Minibinder design against a Streptomycetaceae Mrr domain protein

The target was a type IV restriction endonuclease Mrr domain-containing protein from Streptomycetaceae.

Target sequence: MKAGRRTLAEVDAMSGTEFEELVAALCRRDGCAEIRRVGGSGDNGADVRGRLPDGRTMVIQCKRYAPSRAIASHEVRDLRGAQAHFDADVAIFVTTTRFSRQAEDFAVNNGILAIHRNHLGLWNNGARLESLISVNGAGQGDAKHLRRWKRAYGKRGET

Starting binder sequence: MTLEEALKIFGDPELVRELIENMREDGMSDEEIAEFLAKIVKAELKNANVTLEEITELFKEFISQ

Predicted starting complex, target first:
């Protein structure tokens, strides 16, 4: 169905399944092939599978969380495991919230595309998936956010 | 390249403004936000005659409006 006209507030109201369908639709819009949801409890840490326009296979984890809840690093590690299980060339994590600093660092260092809320908004509004690679690890307010965190809570050592 | 052309990549400009405000609240400067958006446009267009700096300046103007 159509993607790219929904506000982030409308995305926040989706069920997890509806969010997975949105991600699948965005991938199809962008020319990805063989897109399918990996359904059911007990899957191996991926929600969507497919193939990028350049022919590389991919697995995608989707998490629709409240804005106050960040993606933890172990969740990105689980996706790495799913990538290995499915023998996929590319792993992508998509969320309606932010990644913790540790989770984002892990993703970037391991070549995993980490699509946070601001990326998702741009993707949903028309930017293409493959163009988001150029801004992986950016767009979450890294340095200034960290300074505000340190003022509020003392030190950065828990990253 | 014109600002209108750059913005077409993102669809609805009002949604882009909402995202700009989110990025500001997250602590990004307007210059950082402009460069972030410009990198996406640069990757989309693959236009060898438009530099990242030129696109960044268009978004600085958009953000200031």
């Amino acid at each position: 169905m159509k993607a790219g006209r929904r506000t982030l507030a409308e995305v926040d109201a989706m069920s997890g399944t509806e969010f997975e369908e949105l991600v699948a639709a965005l991938c199809r819009r962008d020319g990805c092939a063989e897109i399918r949801r990996v359904g059911g409890s007990g899957d191996n840490g991926a929600d969507v599978r497919g193939r990028l326009p350049d022919g590389r296979t991919m697995v995608i984890q989707c998490k629709r969380y409240a804005p106050s809840r960040a993606i933890a690093s172990h969740e990105v590690r689980d996706l790495r495991g799913a990538q290995a299980h499915f023998d996929a060339d590319v792993a992508i994590f998509v969320t309606t919230t932010r990644f913790s600093r540790q989770a984002e660092d892990f993703a970037v260092n391991n070549g995993i595309l980490a699509i946070h809320r601001n990326h998702l908004g741009l993707w949903n509004n028309g930017a293409r998936l493959e163009s988001l690679i150029s801004v992986n690890g950016a767009g979450q307010g890294d340095a200034k956010h960290l300074r505000r965190w340190k003022r509020a809570y003392g030190k950065r050592g828990e990253t | 390249m014109t600002l209108e052309e750059a913005l077409k990549i993102f669809g609805d400009p009002e949604l882009v403004r909402e995202l700009i405000e989110n990025m500001r609240e997250d602590g990004m400067s307007d210059e950082e936000i402009a460069e972030f958006l410009a990198k996406i446009v640069k990757a989309e267009l693959k236009n060898a005659n438009v530099t990242l700096e030129e696109i960044t300046e268009l978004f600085k103007e958009f953000i200031s409006q």

All structures and outcomes described here were predicted by computation, not measured in experiments.

When I9P/F10S/N22T was introduced into the starting binder, the predicted complex was much weaker. The binder's Phe10 had rested against target Leu122 and Ala127, with a backbone hydrogen bond to Asn125, whereas serine only grazed that surface. Positions 9 and 22 made marginal contact before and after. The binder shifted, and new salt bridges to target Arg148 and Arg151 did not compensate. Losing the aromatic ring was a plausible cause, though it was not tested alone.

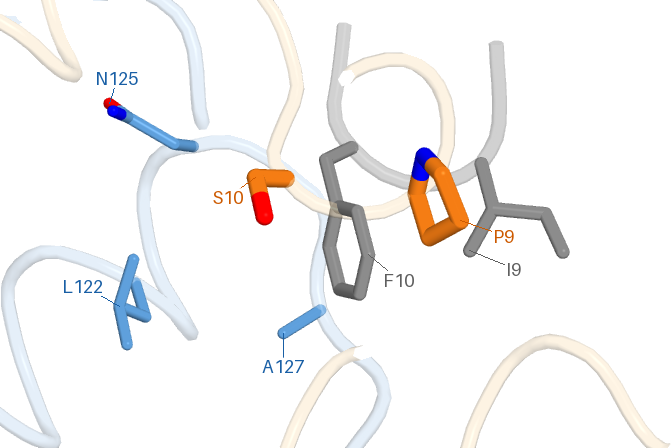
F10S and I9P near target Leu122, Asn125 and Ala127, with old side chains in gray, new ones in orange and target residues in blue. In every panel, a dashed line is a polar contact in that particular model; a bond that most other predictions lack is treated as absent in the text.

Following I9Y/L19V/A43P, the binder was expected to bind far less tightly than the starting design. Tyr9 made no lasting contact, and the shorter Val19 kept target Leu122 but lost Gly121. Proline, which may have distorted helix 3, gave up the contact with target Ser131. In the shifted pose, neighboring Glu44 also let go of target Arg128.

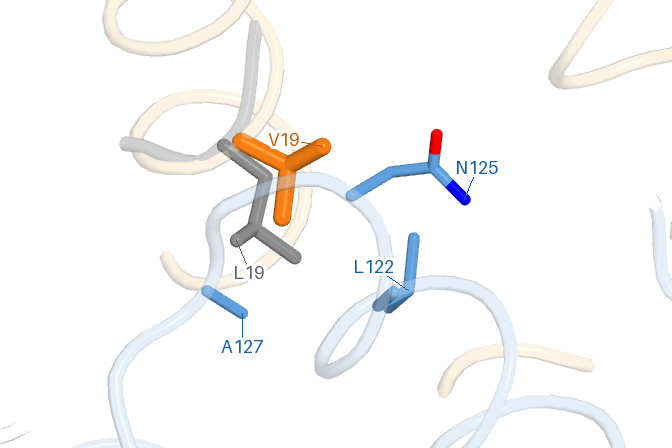
L19V near target Leu122, Asn125 and Ala127, with the old binder overlaid on the new pose.

As a result of L19A/F36L, a great deal of predicted affinity was lost. Ala19 hardly reached the target. Phe36, in helix 3, had spanned target His119, Leu122, Val135, Ala138 and Gly139, and leucine retained only Leu122 and Val135. Shrinking both side chains probably left the area around Leu122 poorly covered.

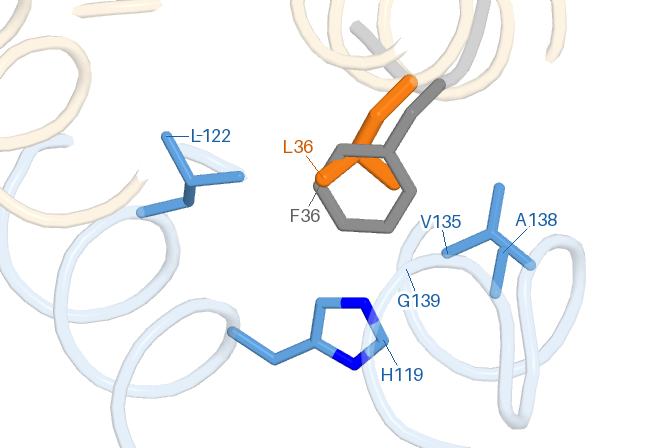
F36L with target His119, Leu122, Val135, Ala138 and Gly139.

The bottom line on P13I/E25K was much poorer predicted binding. Neither helix 2 position had made steady contact, and afterward Lys25 only brushed target Arg156. The binder nevertheless moved, loosening Phe10 from target Asn125 and Ala127 and bringing its Lys39 near the like-charged target Arg148. Contacts at the substituted positions did not explain so large a drop.

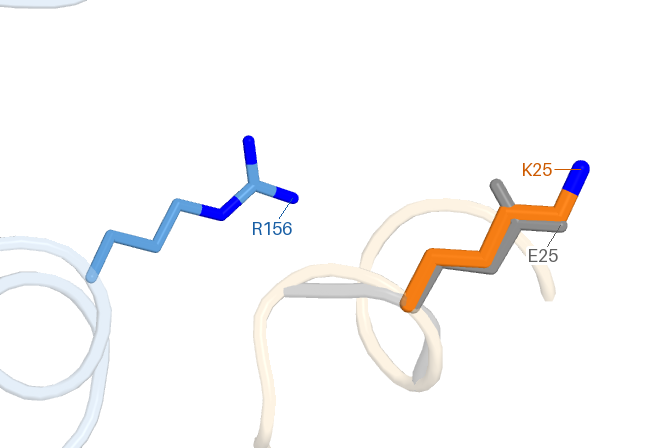
E25K near target Arg156, with the old binder overlaid on the new pose.

Carrying D12N/K39P, the binder was impaired in predicted binding relative to the starting design. Asn12 kept the backbone hydrogen bond to target Asn125, and Pro39 touched target Ala138 as well as Val135. However, the pose shifted, and the binder's Asp26 and Met28 lost target Asn118 and Gly139, respectively. Proline lacks the amide hydrogen that a helix needs, so it may have bent helix 3.

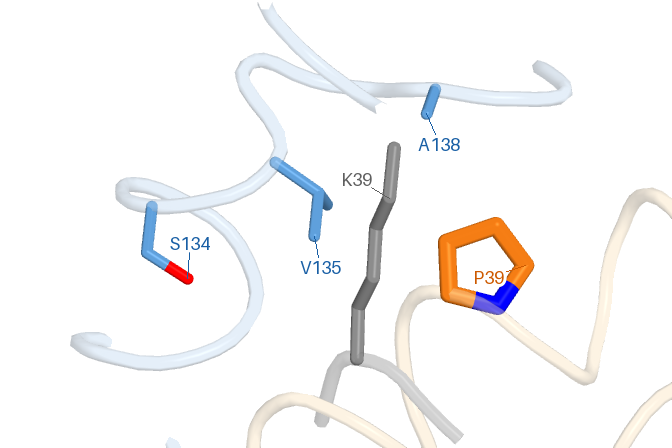
K39P with target Ser134, Val135 and Ala138.

L15R/L19D/D26T gave a better binder in the prediction. All three positions lay in helix 2. Asp19 still lay against target Leu122 and added a hydrogen bond to Asn125, which leucine's side chain could not form. Thr26 preserved the hydrogen bond to target Asn118 and gained a backbone one with Asp142. Arg15 touched the target only lightly. The new polar contacts probably helped, although their shares could not be separated. This candidate became the working design.

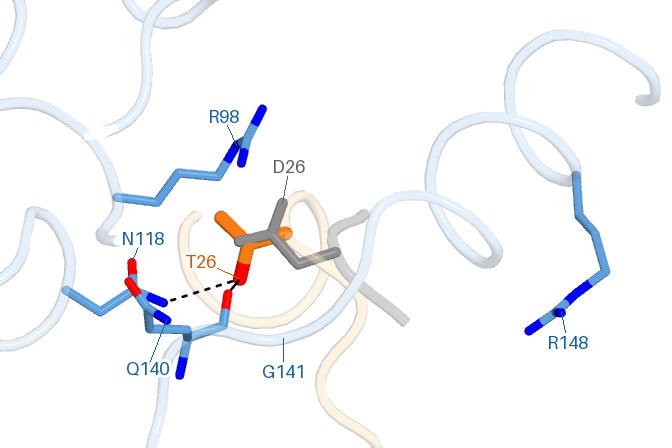
D26T with target Arg98, Asn118, Gln140, Gly141 and Arg148.

When G11I/V16A/M23P was introduced into that design, the modelled complex was far weaker. Gly11, in the loop after helix 1, had formed a backbone hydrogen bond with target Asn125, and isoleucine lost it, perhaps because the turn needed glycine's flexibility. Ala16 lost a faint contact with the same residue. Pro23 kept target Asn118 but not Leu122, and may also have strained helix 2.

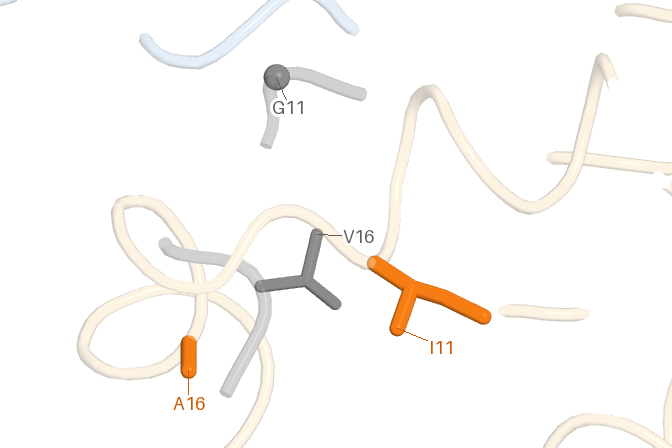
G11I and V16A, with the old binder overlaid on the new pose and no target residue close enough to draw.

Following R15Q/T26S/F36M, the binder was predicted to bind about as tightly as the working design, which was retained. Gln15 settled against target Asn125, and the hydroxyl-bearing Ser26 kept the hydrogen bond to Asn118, though not the one to Asp142. Met36 covered only target Val135 and Gly139, suggesting that the full aromatic footprint was dispensable here.

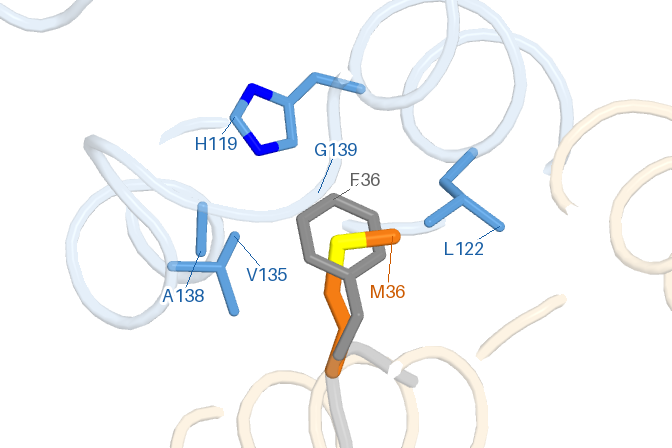
F36M with target His119, Leu122, Val135, Ala138 and Gly139.

As a result of F10L/R15E/D19Y, predicted affinity fell sharply. Leu10 made a backbone hydrogen bond to target Asn125 but lost the packing on Leu122, and Glu15 made only glancing contact. Tyr19 spread over target Leu8, Gly121, Leu122 and Asn125, trading the hydrogen bond to Asn125 for one to the Gly121 backbone. The binder's Gly11 and Thr26 also lost hydrogen bonds, so the bulky ring may have disturbed the seating of helix 2.

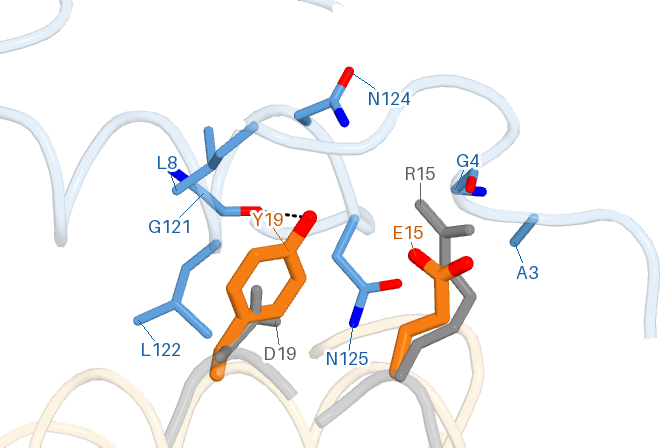
D19Y and R15E with target Ala3, Gly4, Leu8, Gly121, Leu122, Asn124 and Asn125.

For R15N/M28A/E44Q, the bottom line was poorer computed binding. Asn15 lay against target Asn125, while Gln44 held on to target Arg128 but lost its hydrogen bond to Ser131. Alanine in the loop after helix 2 no longer reached target Gly139, as Met28 had. That loss may have mattered, but the binder's Gly11 also lost its bond to Asn125.

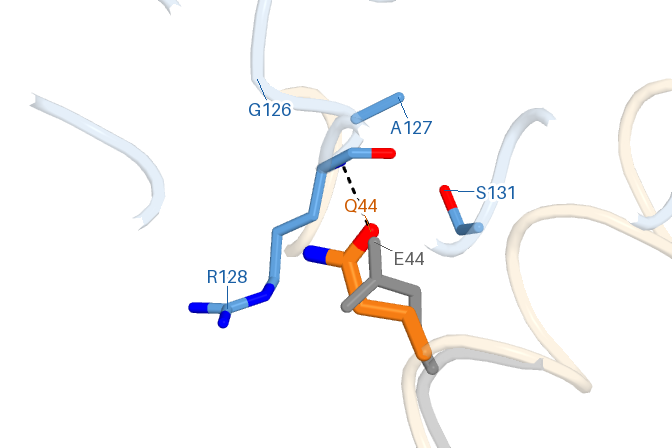
E44Q with target Gly126, Ala127, Arg128 and Ser131.

Carrying R15Y/L37A/A43M, the binder was severely impaired in predicted binding, and no reliable pose emerged from which to read new contacts. Leu37 had packed against target Leu122, and Ala43 against Ser131. Trimming the first and enlarging the second could have spoiled the fit of helix 3, but a role for Tyr15 could not be excluded.

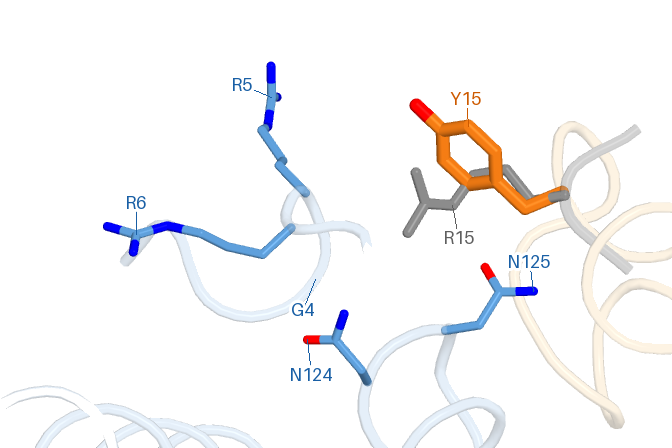
R15Y near target Gly4, Arg5, Arg6, Asn124 and Asn125, with the variant overlaid on the earlier design's pose.

I9V/D12G made for a better predicted binder. Ile9, in helix 1, had only skimmed target Gly126 and Ala127, whereas Val9 formed a backbone hydrogen bond with Ala127. Loop position 12 had no steady contact before or after, but the binder's Arg15 now packed against target Arg5. A smaller side chain and a more flexible loop may together have let this end sit closer. The candidate became the new working design.

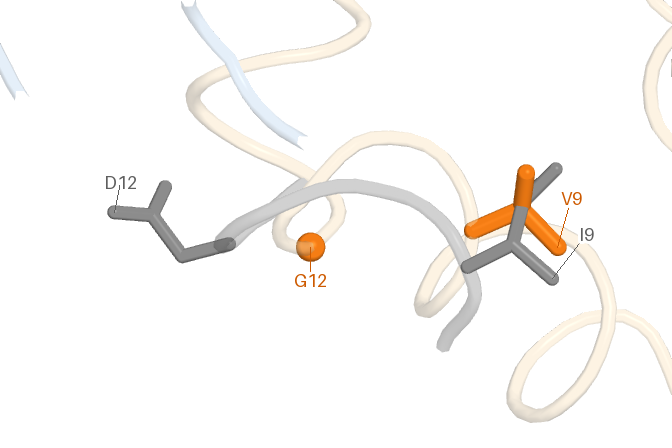
I9V and D12G, with the old binder overlaid on the new pose and no target residue near enough to draw.

When R15L/D19I was introduced, the predicted complex was much weaker. Leu15 still packed on target Arg5 and Asn125, and Ile19 on Gly121 and Leu122. However, both hydrogen bonds to Asn125 disappeared, including the one from Arg15 to its backbone. Relieving the like-charge pairing with Arg5 did not offset this, suggesting that the site favored polar partners over hydrophobic packing alone.

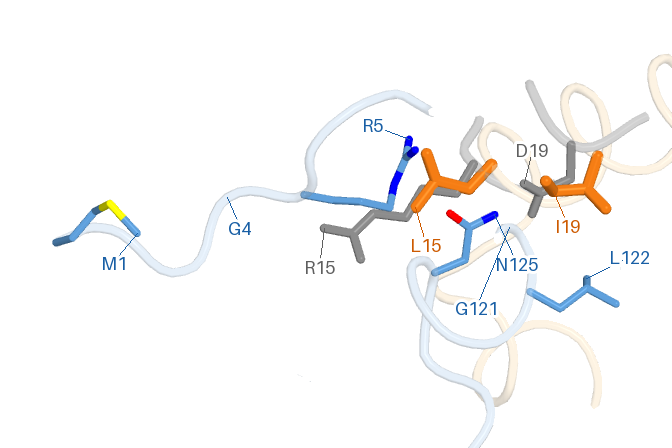
R15L and D19I with target Met1, Gly4, Arg5, Gly121, Leu122 and Asn125.

Following E44Q/V50S, the binder was expected to bind about as tightly as before, and the working design stood. At the end of helix 3, Gln44 kept glutamate's hydrogen bonds to target Ser131 and the Arg128 backbone and added one to the Gly126 backbone. Position 50 remained out of contact. Hydrogen bonding thus seemed to matter more than charge at position 44.

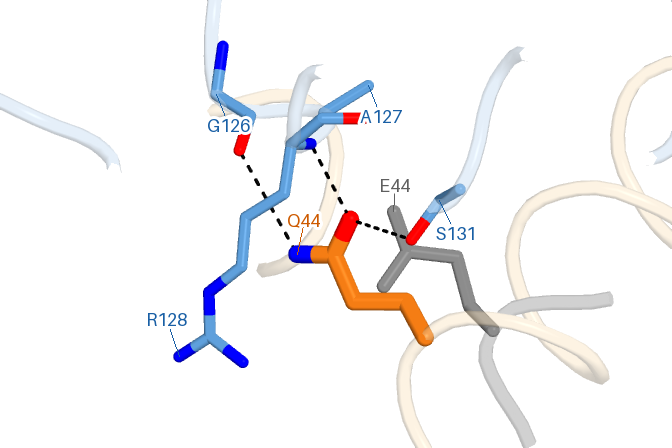
E44Q with target Gly126, Ala127, Arg128 and Ser131.

As a result of P13A/D19L/S64A, predicted affinity was lost. Positions 13 and 64 had no steady contact in either form. Leu19 packed against target Gly121, Leu122 and Asn125 without the hydrogen bond, and the binder's Arg15 slipped off target Arg5. This was the clearest support for aspartate at position 19, although indirect effects of the alanines remained possible.

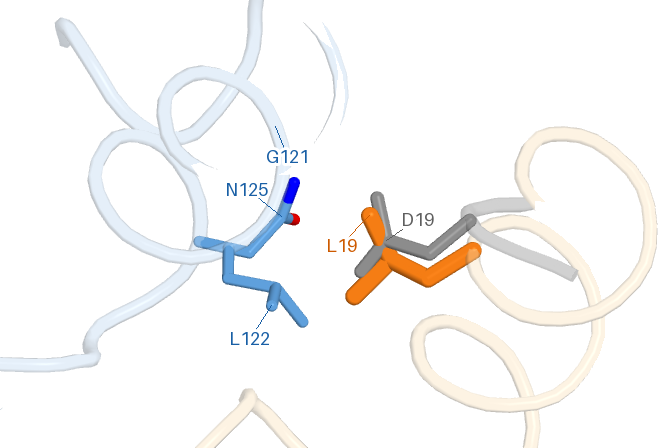
D19L with target Gly121, Leu122 and Asn125.

The bottom line on S29P/F36D/I40V was essentially unaffected predicted binding, so it was not carried forward. Asp36 exchanged the ring's broad packing for a hydrogen bond to target His119. Val40 still met target Val135, and Pro29 stayed out of contact. The new bond, with added packing from helix 2 against target Leu8, Asn118 and Leu122, may have balanced the loss.

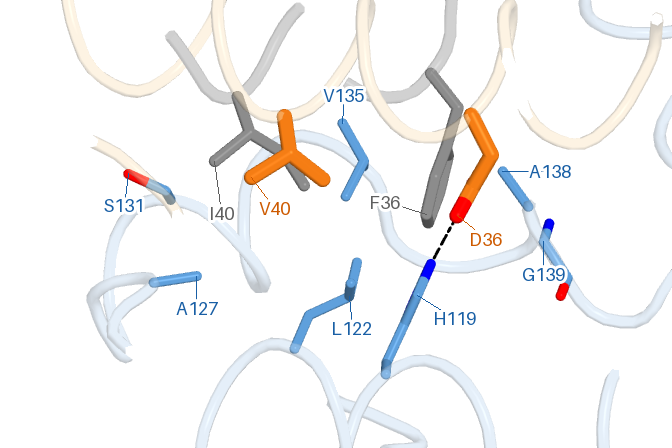
F36D and I40V with target His119, Leu122, Ala127, Ser131, Val135, Ala138 and Gly139.

Carrying F36H/L52A, the binder was about unchanged in predicted binding, and the working design was kept. His36 hydrogen-bonded to target His119 and packed against it, Val135 and Ala138, but lost Leu122 and Gly139. Position 52, in helix 4, made no steady contact. A polar bond again appeared able to stand in for some packing.

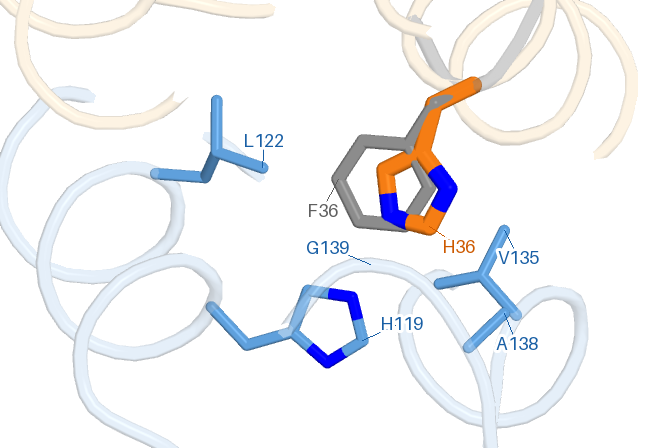
F36H near target His119, Leu122, Val135, Ala138 and Gly139, with the old binder overlaid on the new pose.

E32D/K39G produced a far worse binder in the model. Lys39 had lain against target Val135, which glycine scarcely touched, while Asp32 picked up target Ala143 and Leu146. The pose shifted, pulling the binder's Met28 off target Gly139 and its Phe36 off both Val135 and Gly139. Like proline earlier, glycine may have destabilized helix 3.

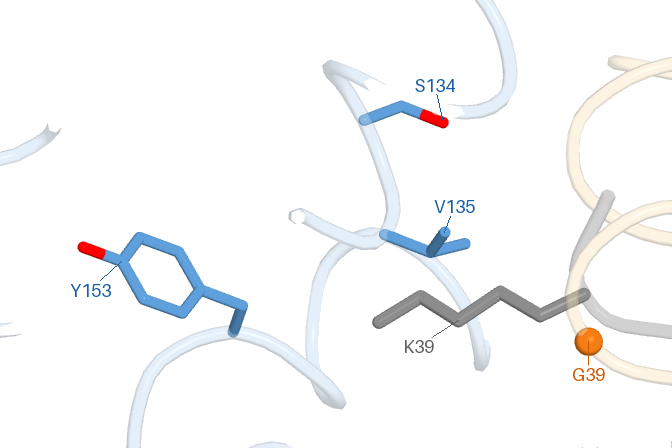
K39G with target Ser134, Val135 and Tyr153.

The best design overall carried I9V/D12G/L15R/L19D/D26T. It was predicted to bind far better than the starting binder, with a confidently modelled interface.

Final binder sequence: MTLEEALKVFGGPERVREDIENMRETGMSDEEIAEFLAKIVKAELKNANVTLEEITELFKEFISQ

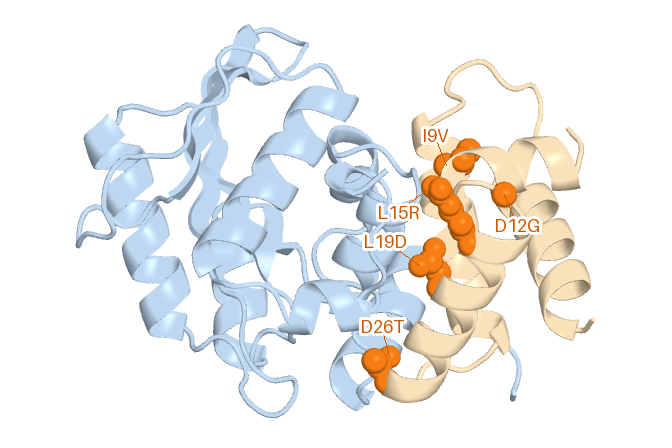
The final complex, with the target in pale blue, the binder in pale orange and side chains that differ from the start as orange spheres.

The predictions favored a binder that covered target Leu122 and Val135 and placed hydrogen bonds around them. Binder Phe10, Leu37 and Ile40 supplied hydrophobic packing, with Met23 against target Asn118, Met28 against Gly139 and a small Ala43 against Ser131. Target Asn125 was best served by polar partners, Asp19 and Arg15, with binder Glu18 forming a salt bridge to nearby target Arg5. Val9 with Gly12 favored a backbone bond to target Ala127. Threonine or serine at position 26 suited target Asn118, and glutamate or glutamine at position 44 suited target Arg128 and Ser131. Position 36 was permissive, accepting methionine, aspartate or histidine without a predicted gain over phenylalanine.

The predictions disfavored replacing Asp19 with a hydrophobic residue, shrinking Phe10 or Leu37, replacing Gly11, and putting proline or glycine at the helical contact positions tested (23, 39 and 43). Because substitutions were always made in groups, each of these preferences remained an inference.